# Tuning a minibinder against a hemerythrin-like protein

The target is a hemerythrin-like domain-containing protein from Alphaproteobacteria. Its binding site is a largely helical surface with an intervening loop, where charged side chains lie beside a hydrophobic patch.

Target sequence: MTEAAAPSEPTALTRHIEERSHARHREQLPQLVAMAERVEDVHFGDVGVPDGLSALLHQMIGELEVQMKKEELILFPAIRKGGMPGIETPIAVMRADHARHDRELAEVFRLTANLTLPDGACGTWTGLYRGLDEFTRDLTEHMRLENDVLFPQFEAERRADV

The starting minibinder, 80 residues long: SYNLNEEDLKYVNKIVKILTKYEGVDEKELRNHVEKRMAKIKYGDKDEKSVLLLMFLPIKKPEDLDEIIEIFKEFVKINQ

Predicted starting complex, target first:
Amino acid sequence: MTEAAAPSEPTALTRHIEERSHARHREQLPQLVAMAERVEDVHFGDVGVPDGLSALLHQMIGELEVQMKKEELILFPAIRKGGMPGIETPIAVMRADHARHDRELAEVFRLTANLTLPDGACGTWTGLYRGLDEFTRDLTEHMRLENDVLFPQFEAERRADV
Amino acid sequence: SYNLNEEDLKYVNKIVKILTKYEGVDEKELRNHVEKRMAKIKYGDKDEKSVLLLMFLPIKKPEDLDEIIEIFKEFVKINQ
């Protein structure tokens, strides 16, 4: 399946990230935490229960919200003005955050056996793993757009290529 | 220490108070960092550089970021 490509122009791309990625994460994560908590509670001790998933998602929601606010209130406005001297350093901070999220996503897949539902999984469990499939794809695309499309346009080595 | 007056230090104290609620924060090191950055705002380039300083603060809660942004805005205003 092919979706329309995200824009490459920095102002349009930062808006796309806010309206698609940030908004989606804010809608998804509270429900995913609640579903993970319910699955872990109701199915405690059963084979395949993703023990620790709700705690991990709780940690991720706090981290992502701070990151998204820093991007929305500080970094993206500076990018929309065409960047500024020293912007590569806060970009490096965001890249380090993305590396942490990559490791957290790997842990999500470990805890859920790559989102593999056990036989007879209840509706909440099924909904959780479907929601996680969507969230993990959305977060991965979010980080790709920033790491591979947006940030290079404002780093010294990439600006020299323009 | 960075030639900040008593009014300036009220803003430093507000930020330090917010961030020292978090576990593991070295208050003396944090205060020195915040004072240094606020002096750069007061005596240096007062535009985009001051906003980027927020990226380096060890903010753990989104509501604290909102509050610190408002503190920074007021500090910039009184030093215009």
């Amino acid at each position: 399946m092919t979706e329309a490509a995200a824009p490459s122009e920095p102002t349009a791309l930062t808006r796309h990230i806010e309206e698609r990625s940030h908004a989606r994460h804010r809608e998804q994560l509270p429900q995913l935490v609640a579903m993970a908590e319910r699955v872990e509670d109701v199915h405690f001790g059963d084979v395949g229960v993703p023990d620790g998933l709700s705690a991990l998602l709780h940690q991720m929601i706090g981290e992502l919200e701070v990151q998204m606010k820093k991007e929305e209130l500080i970094l993206f406005p500076a990018i929309r003005k065409g960047g500024m001297p020293g912007i590569e350093t806060p970009i490096a901070v965001m890249r380090a955050d993305h590396a942490r999220h990559d490791r957290e996503l790997a842990e999500v897949f470990r805890l859920t056996a790559n989102l593999t539902l056990p036989d007879g999984a209840c509706g909440t469990w099924t909904g959780l793993y479907r929601g996680l499939d969507e969230f993990t794809r959305d977060l991965t695309e979010h980080m790709r757009l920033e790491n591979d499309v947006l940030f290079p346009q404002f780093e010294a080595e990439r600006r020299a290529d323009v | 220490s960075y030639n900040l007056n008593e009014e300036d230090l009220k803003y430093v104290n507000k930020i330090v108070k917010i961030l020292t609620k978090y576990e593991g924060v070295d208050e003396k090191e944090l205060r020195n960092h915040v004072e240094k950055r606020m002096a750069k705002i007061k005596y240096g380039d007062k535009d985009e550089k001051s906003v980027l300083l927020l990226m380096f603060l060890p903010i753990k809660k989104p509501e604290d970021l909102d509050e610190i942004i408002e503190i920074f805005k007021e500090f910039v205003k009184i030093n215009q």

All structures here, and all verdicts on whether binding rises, falls or holds, are computed rather than measured.

At the start, binder helix 3 lays Val51, Leu52, Leu54, Met55 and Phe56 across a patch that includes target Ile74, Met84, Pro90 and Met94. Binder helix 4 faces target Glu65, Lys69, Lys70 and Leu73. Below, residues belong to the binder unless assigned to the target. Each design is made from, and compared with, the best so far, called the working design.

## Helix 4 and the loop before it

L65D puts an aspartate in helix 4, where Leu65 rests against target Lys69 and Lys70. Predicted affinity decreases sharply, and the mutation is dropped. No reliable binding pose emerges. An acid beside lysines may look attractive, but lysine has a long hydrocarbon stem, and the leucine probably covers these stems as a short, charged side chain cannot.

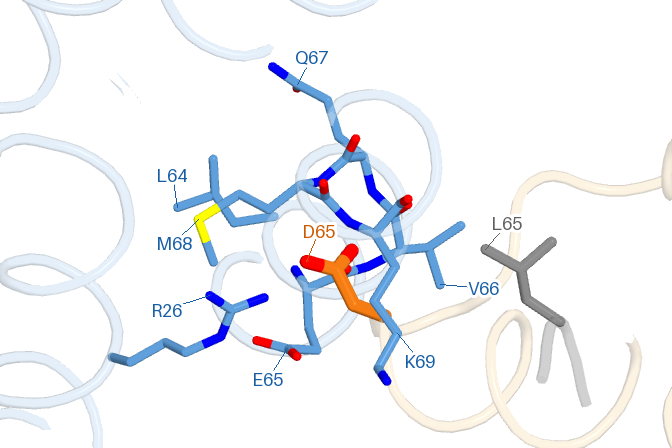
L65D laid onto the earlier pose near target Glu65, Val66 and Lys69, with the old side chain gray, the new one orange and target residues blue. Each close-up shows one of several predicted models, with close polar atoms joined by dashes; the text follows the consensus of the predictions, so the two can differ.

L57R+D66A+I69T changes loop residue Leu57, which grazes target Lys70, along with Asp66 and Ile69 in helix 4. Asp66 forms a salt bridge with target Lys69, and Ile69 leans on target Leu73. The set is expected to hurt badly, and the starting design stays. The binder cannot be placed with confidence. Losing the salt bridge, shrinking a hydrophobic side chain and bringing arginine near a lysine could each contribute.

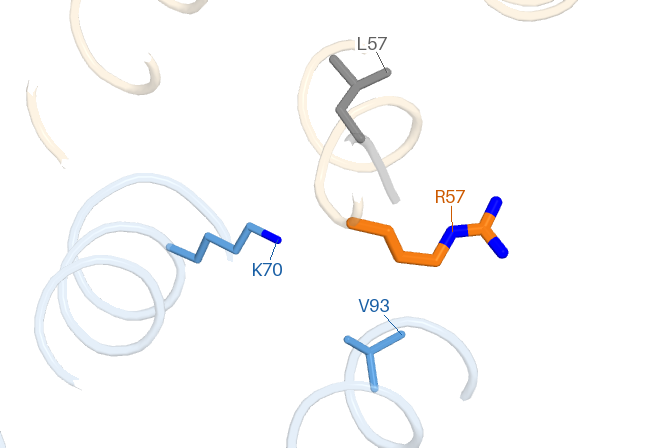
L57R overlaid on the earlier pose, beside target Lys70 and Val93.

## Helix 3 and the scaffold

In V25I+L54Y+F56T, Val25 is a loop residue with no steady target contact. On helix 3, Leu54 touches target Ile74, and Phe56 covers target Thr89 and Val93. Predicted affinity is higher, and this becomes the working design. Tyr54 stays on target Ile74, Thr56 only brushes target Thr89, and Glu48 reaches target Pro85. Meanwhile, Met55 loses a backbone hydrogen bond to target Lys70, and packing lapses between Leu65 and that lysine and between Ile69 and target Leu73. These contacts do not explain the gain, and no single mutation can claim it.

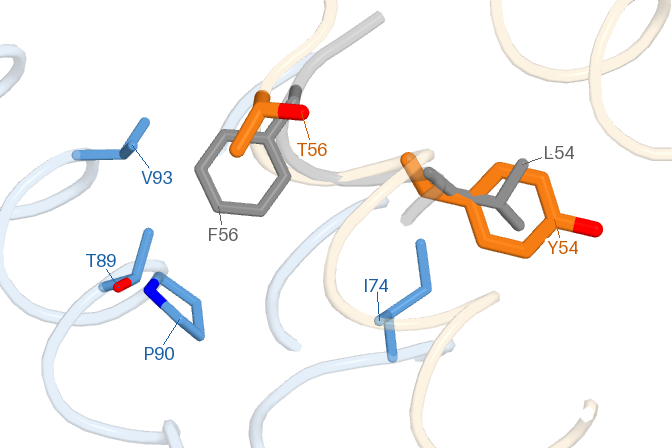
L54Y and F56T with target Ile74, Thr89, Pro90 and Val93.

V51I+T56H+D66T alters Val51, now nestled against target Ile74 and Met84, Thr56 at the edge of target Thr89, and Asp66, the partner of target Lys69. Predicted affinity decreases, so none is kept. The new pose is uncertain. Threonine cannot make the salt bridge, and the larger residues may crowd helix 3, but the effects cannot be separated.

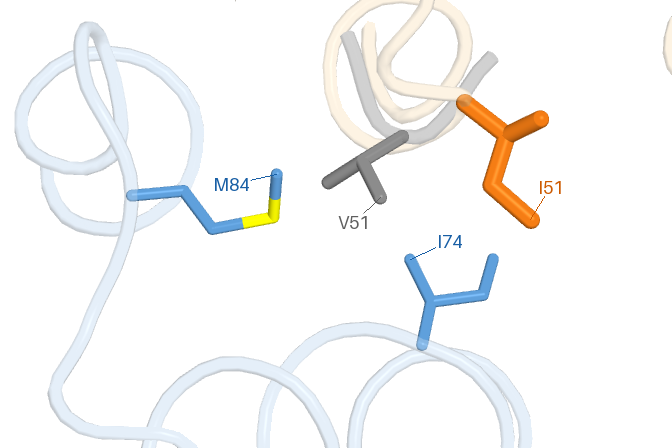
V51I next to target Ile74 and Met84.

K40G+K49G replaces lysines in helices 2 and 3, neither in steady contact with the target. Predicted affinity increases greatly, and both mutations carry forward. The glycines make no lasting contact either, but Glu48 picks up target Met84, while Ile59 and Leu65 settle against target Lys70. Glycine usually destabilizes helices, yet here it may let the binder seat differently. Removing positive charge might also ease the approach to a site bearing lysines.

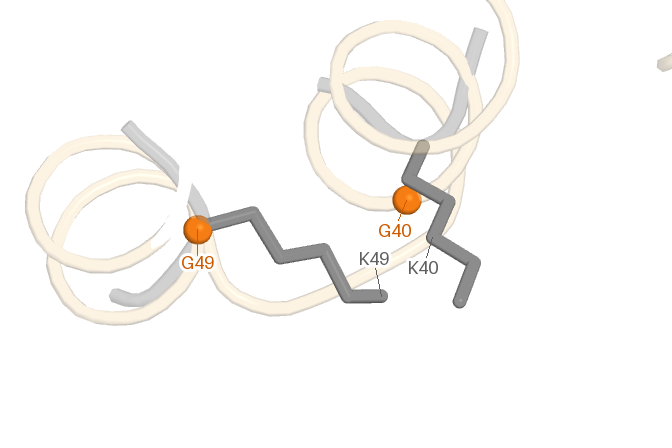
K40G and K49G, with no target residue near enough to draw.

## Across helices 3 and 4

E48V+L65D+I69A spans the interface. Glu48 lies on the target's loop at Met84 and Pro85, Leu65 covers target Lys69 and Lys70, and Ile69 skims target Leu73 and Ile74. Predicted affinity is much lower, and the set is discarded. Val48 hardly reaches the loop, Asp65 only grazes target Val66, and Ala69 has no steady partner. The Asp66 salt bridge also goes, as does packing by Ile59 on target Lys70 and Pro62 on target Lys69. Given its effect alone, L65D is the likeliest cause.

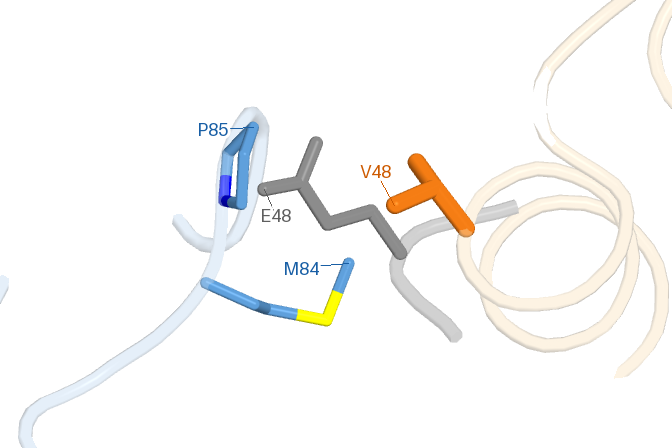
E48V beside target Met84 and Pro85.

P62D+L65K introduces opposite charges into helix 4, where Pro62 meets target Glu65 and Lys69 and Leu65 lies across target Lys69 and Lys70. The pair is expected to hurt severely and is not retained. No dependable pose results. Lysine at position 65 would plausibly both spoil the packing and repel the target's lysines.

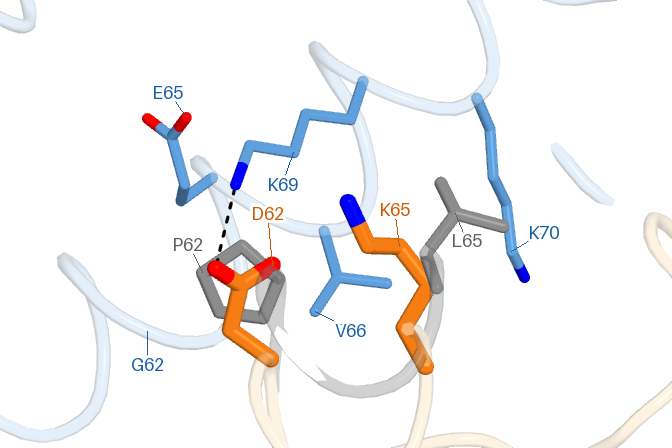
P62D and L65K facing target Glu65, Val66, Lys69 and Lys70.

Y54L returns leucine to helix 3, replacing a tyrosine that contacts target Ile74 and makes a backbone hydrogen bond to target Lys70. Predicted affinity increases, and Leu54 joins the working design. It keeps the contact with target Ile74, though not the hydrogen bond. A compact aliphatic side chain seems to fit here better than a ring, suggesting that the earlier triple mutation gained despite its tyrosine.

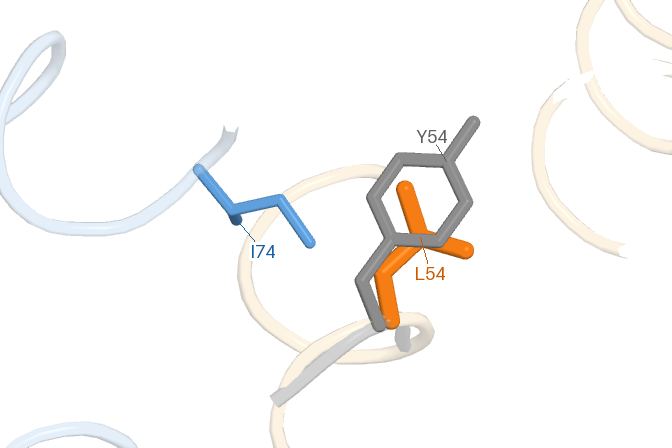
Y54L against target Ile74.

P62Q+L65T swaps in neutral polar residues for Pro62, currently against target Glu65, Val66 and Lys69, and for Leu65 on target Lys69 and Lys70. Predicted affinity is lower, so the working design stands. Gln62 retains target Glu65 and Lys69, while Thr65 reaches only target Lys69. Threonine is probably too short and polar to stand in for leucine.

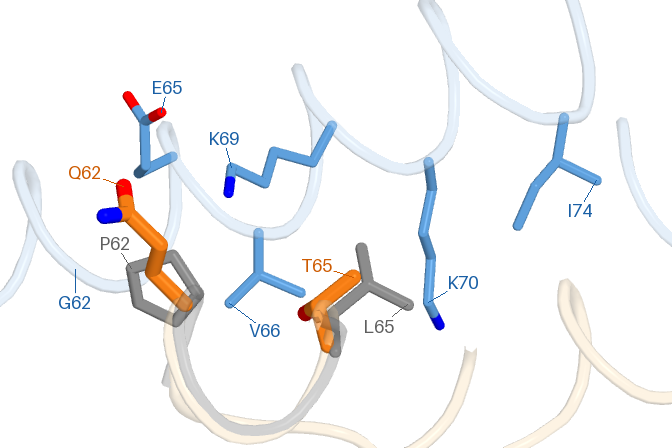
P62Q and L65T with target Glu65, Val66, Lys69 and Lys70.

L54F+I69T changes Leu54, on target Ile74, and Ile69, in light contact with target Leu73. This combination is expected to hurt and is left behind. Phe54 holds target Ile74 and makes a backbone hydrogen bond to target Lys70, as tyrosine did, while Thr69 has no steady contact. The result fits a preference for leucine over aromatics at position 54, although I69T may share the blame.

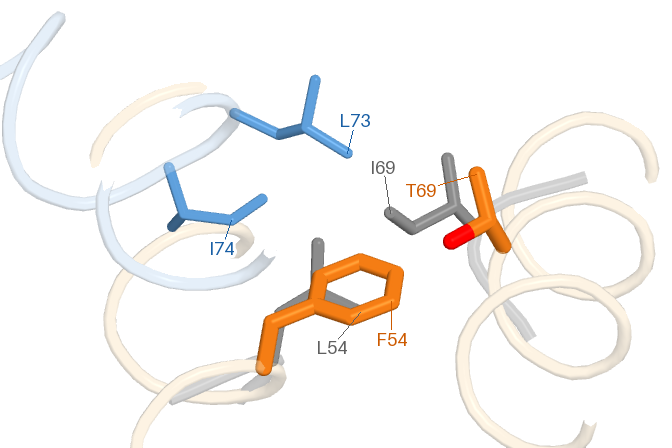
L54F and I69T near target Leu73 and Ile74.

## The connecting loop and helix 4

L57I+K60Q+L65R involves Leu57, which has a backbone hydrogen bond to target Lys70, and its loop neighbor Lys60, which skims target Gly62 and Val66. It also takes Leu65 off target Lys69 and Lys70. Predicted affinity decreases steeply, and all three are dropped. There is no trustworthy pose to inspect, but a charge at position 65 is again the main suspect.

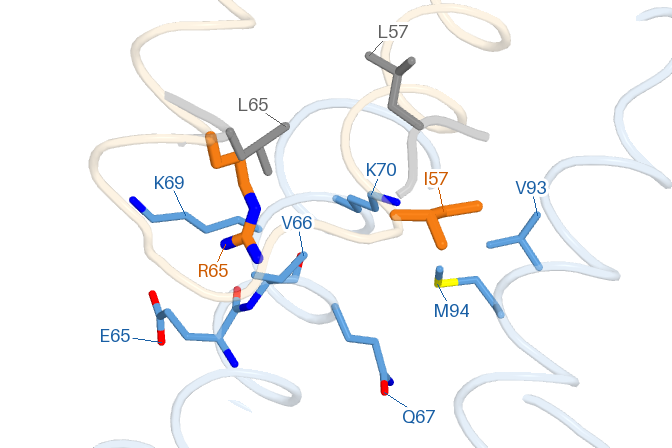
L57I and L65R laid onto the earlier pose, with target residues including Val66, Lys69, Lys70 and Val93.

R37K+P62A pairs a change at Arg37 in helix 2, which has no steady target contact, with removal of the proline that meets target Glu65, Val66 and Lys69. Predicted affinity is essentially unchanged, and so the working design remains. Ala62 still touches target Glu65 and Lys69, and Ile69 closes onto target Leu73. The proline ring appears dispensable.

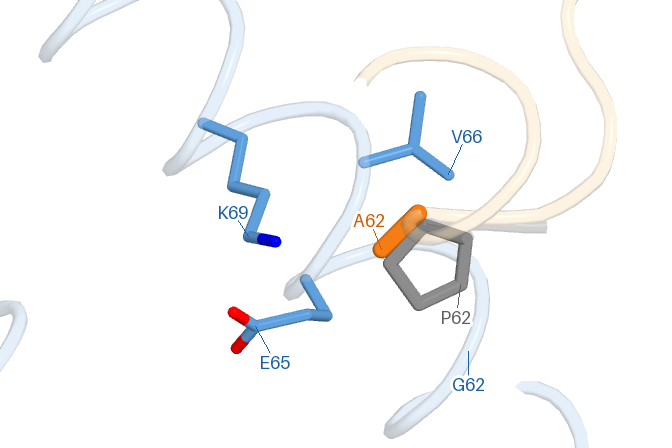
P62A among target Gly62, Glu65, Val66 and Lys69.

K61R+F72V changes loop residue Lys61, which just reaches target Val66, and Phe72 in helix 4, which has no consistent partner on the target. The pair is expected to help, and both enter the working design. Arg61 touches target Val66 just as lightly, and Val72 makes no steady contact, so the contacts leave the gain unexplained. Altered packing within the binder is one possibility.

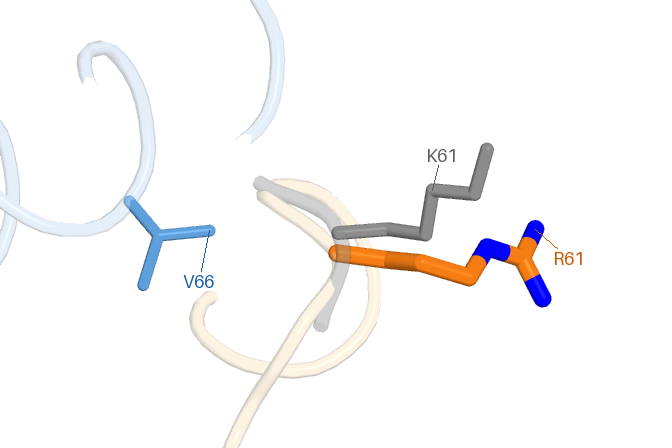
K61R beside target Val66.

P62D now comes alone, replacing a proline that in this working design rests on target Glu65. Predicted affinity holds about level, and Pro62 stays. Asp62 contacts target Glu65 and Lys69 and forms a salt bridge with the lysine, but repulsion from the glutamate may cancel that benefit. This points to L65K as the likely source of the large loss in P62D+L65K.

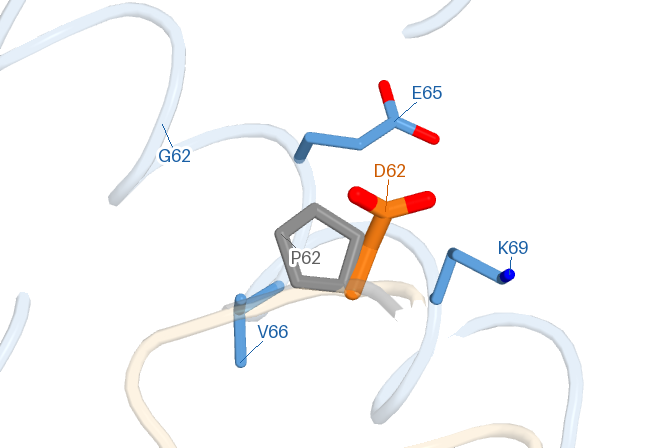
P62D with target Gly62, Glu65, Val66 and Lys69.

## The hydrophobic patch and the salt bridge

L52V+M55F+D66E alters Leu52, on target Met84 and Pro90, and Met55, which sits among target Lys70, Ile74, Leu75, Pro90 and Met94. It also lengthens the acid paired with target Lys69. Predicted affinity is lower, and the set is not kept. Glu66 preserves the salt bridge, Phe55 adds target Val93 to the methionine's partners, Val52 shifts to target Thr89, and Val51 gains target Pro90. However, Glu48 leaves target Met84, and target Lys70 loses both the Leu57 hydrogen bond and the Ile59 packing. The reshaped helix 3 may seat differently, at the expense of the neighboring loop.

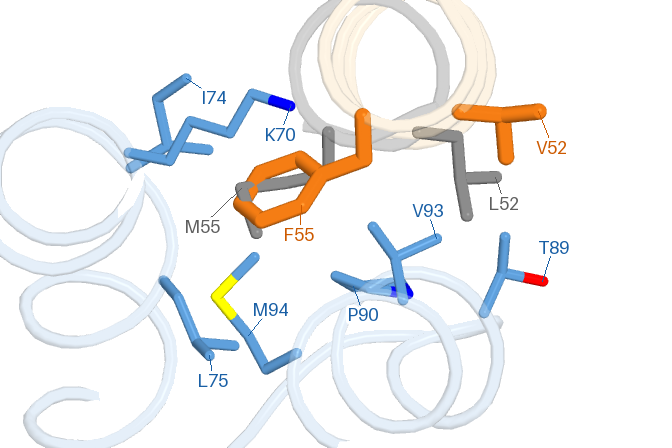
M55F and L52V with target Lys70, Ile74, Leu75, Thr89, Pro90, Val93 and Met94.

## The whole interface

The best design of the series carries V25I+K40G+K49G+F56T+K61R+F72V. Its predicted affinity is much higher than that of the start, and its interface is modelled with confidence.

Its sequence: SYNLNEEDLKYVNKIVKILTKYEGIDEKELRNHVEKRMAGIKYGDKDEGSVLLLMTLPIKRPEDLDEIIEIVKEFVKINQ

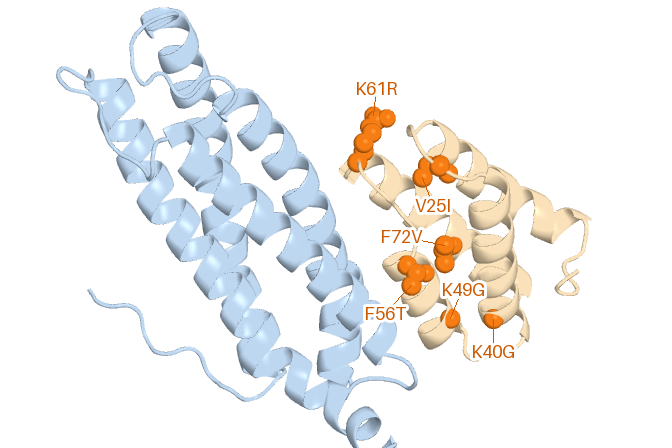
The final complex, with the target pale blue, the binder pale orange and side chains that differ from the start as orange spheres.

The predictions favor an aliphatic face on helix 3, with Val51, Leu52, Leu54 and Met55 covering the patch around target Ile74, Met84, Pro90 and Met94, and Glu48 lying along the target's loop. Leucine is preferred to tyrosine at position 54, and possibly to phenylalanine. In the connecting loop, Leu57 supplies a backbone hydrogen bond to target Lys70, while Ile59 rests on that lysine and target Val66.

On helix 4, the clearest predicted preference is for leucine at position 65, against target Lys69 and Lys70. Every design with either charge there fares far worse, and the one with threonine also loses ground. Asp66, paired with target Lys69, and Ile69, on target Leu73, seem worth keeping, though neither is changed alone. Position 62 accepts proline, alanine or aspartate.

The retained mutations all lie outside the final design's main contacts. Overall, the predictions favor preserving the hydrophobic contacts and the salt bridge, avoiding charge at position 65, treating aromatics at 54 and 55 with caution, and varying the surrounding scaffold.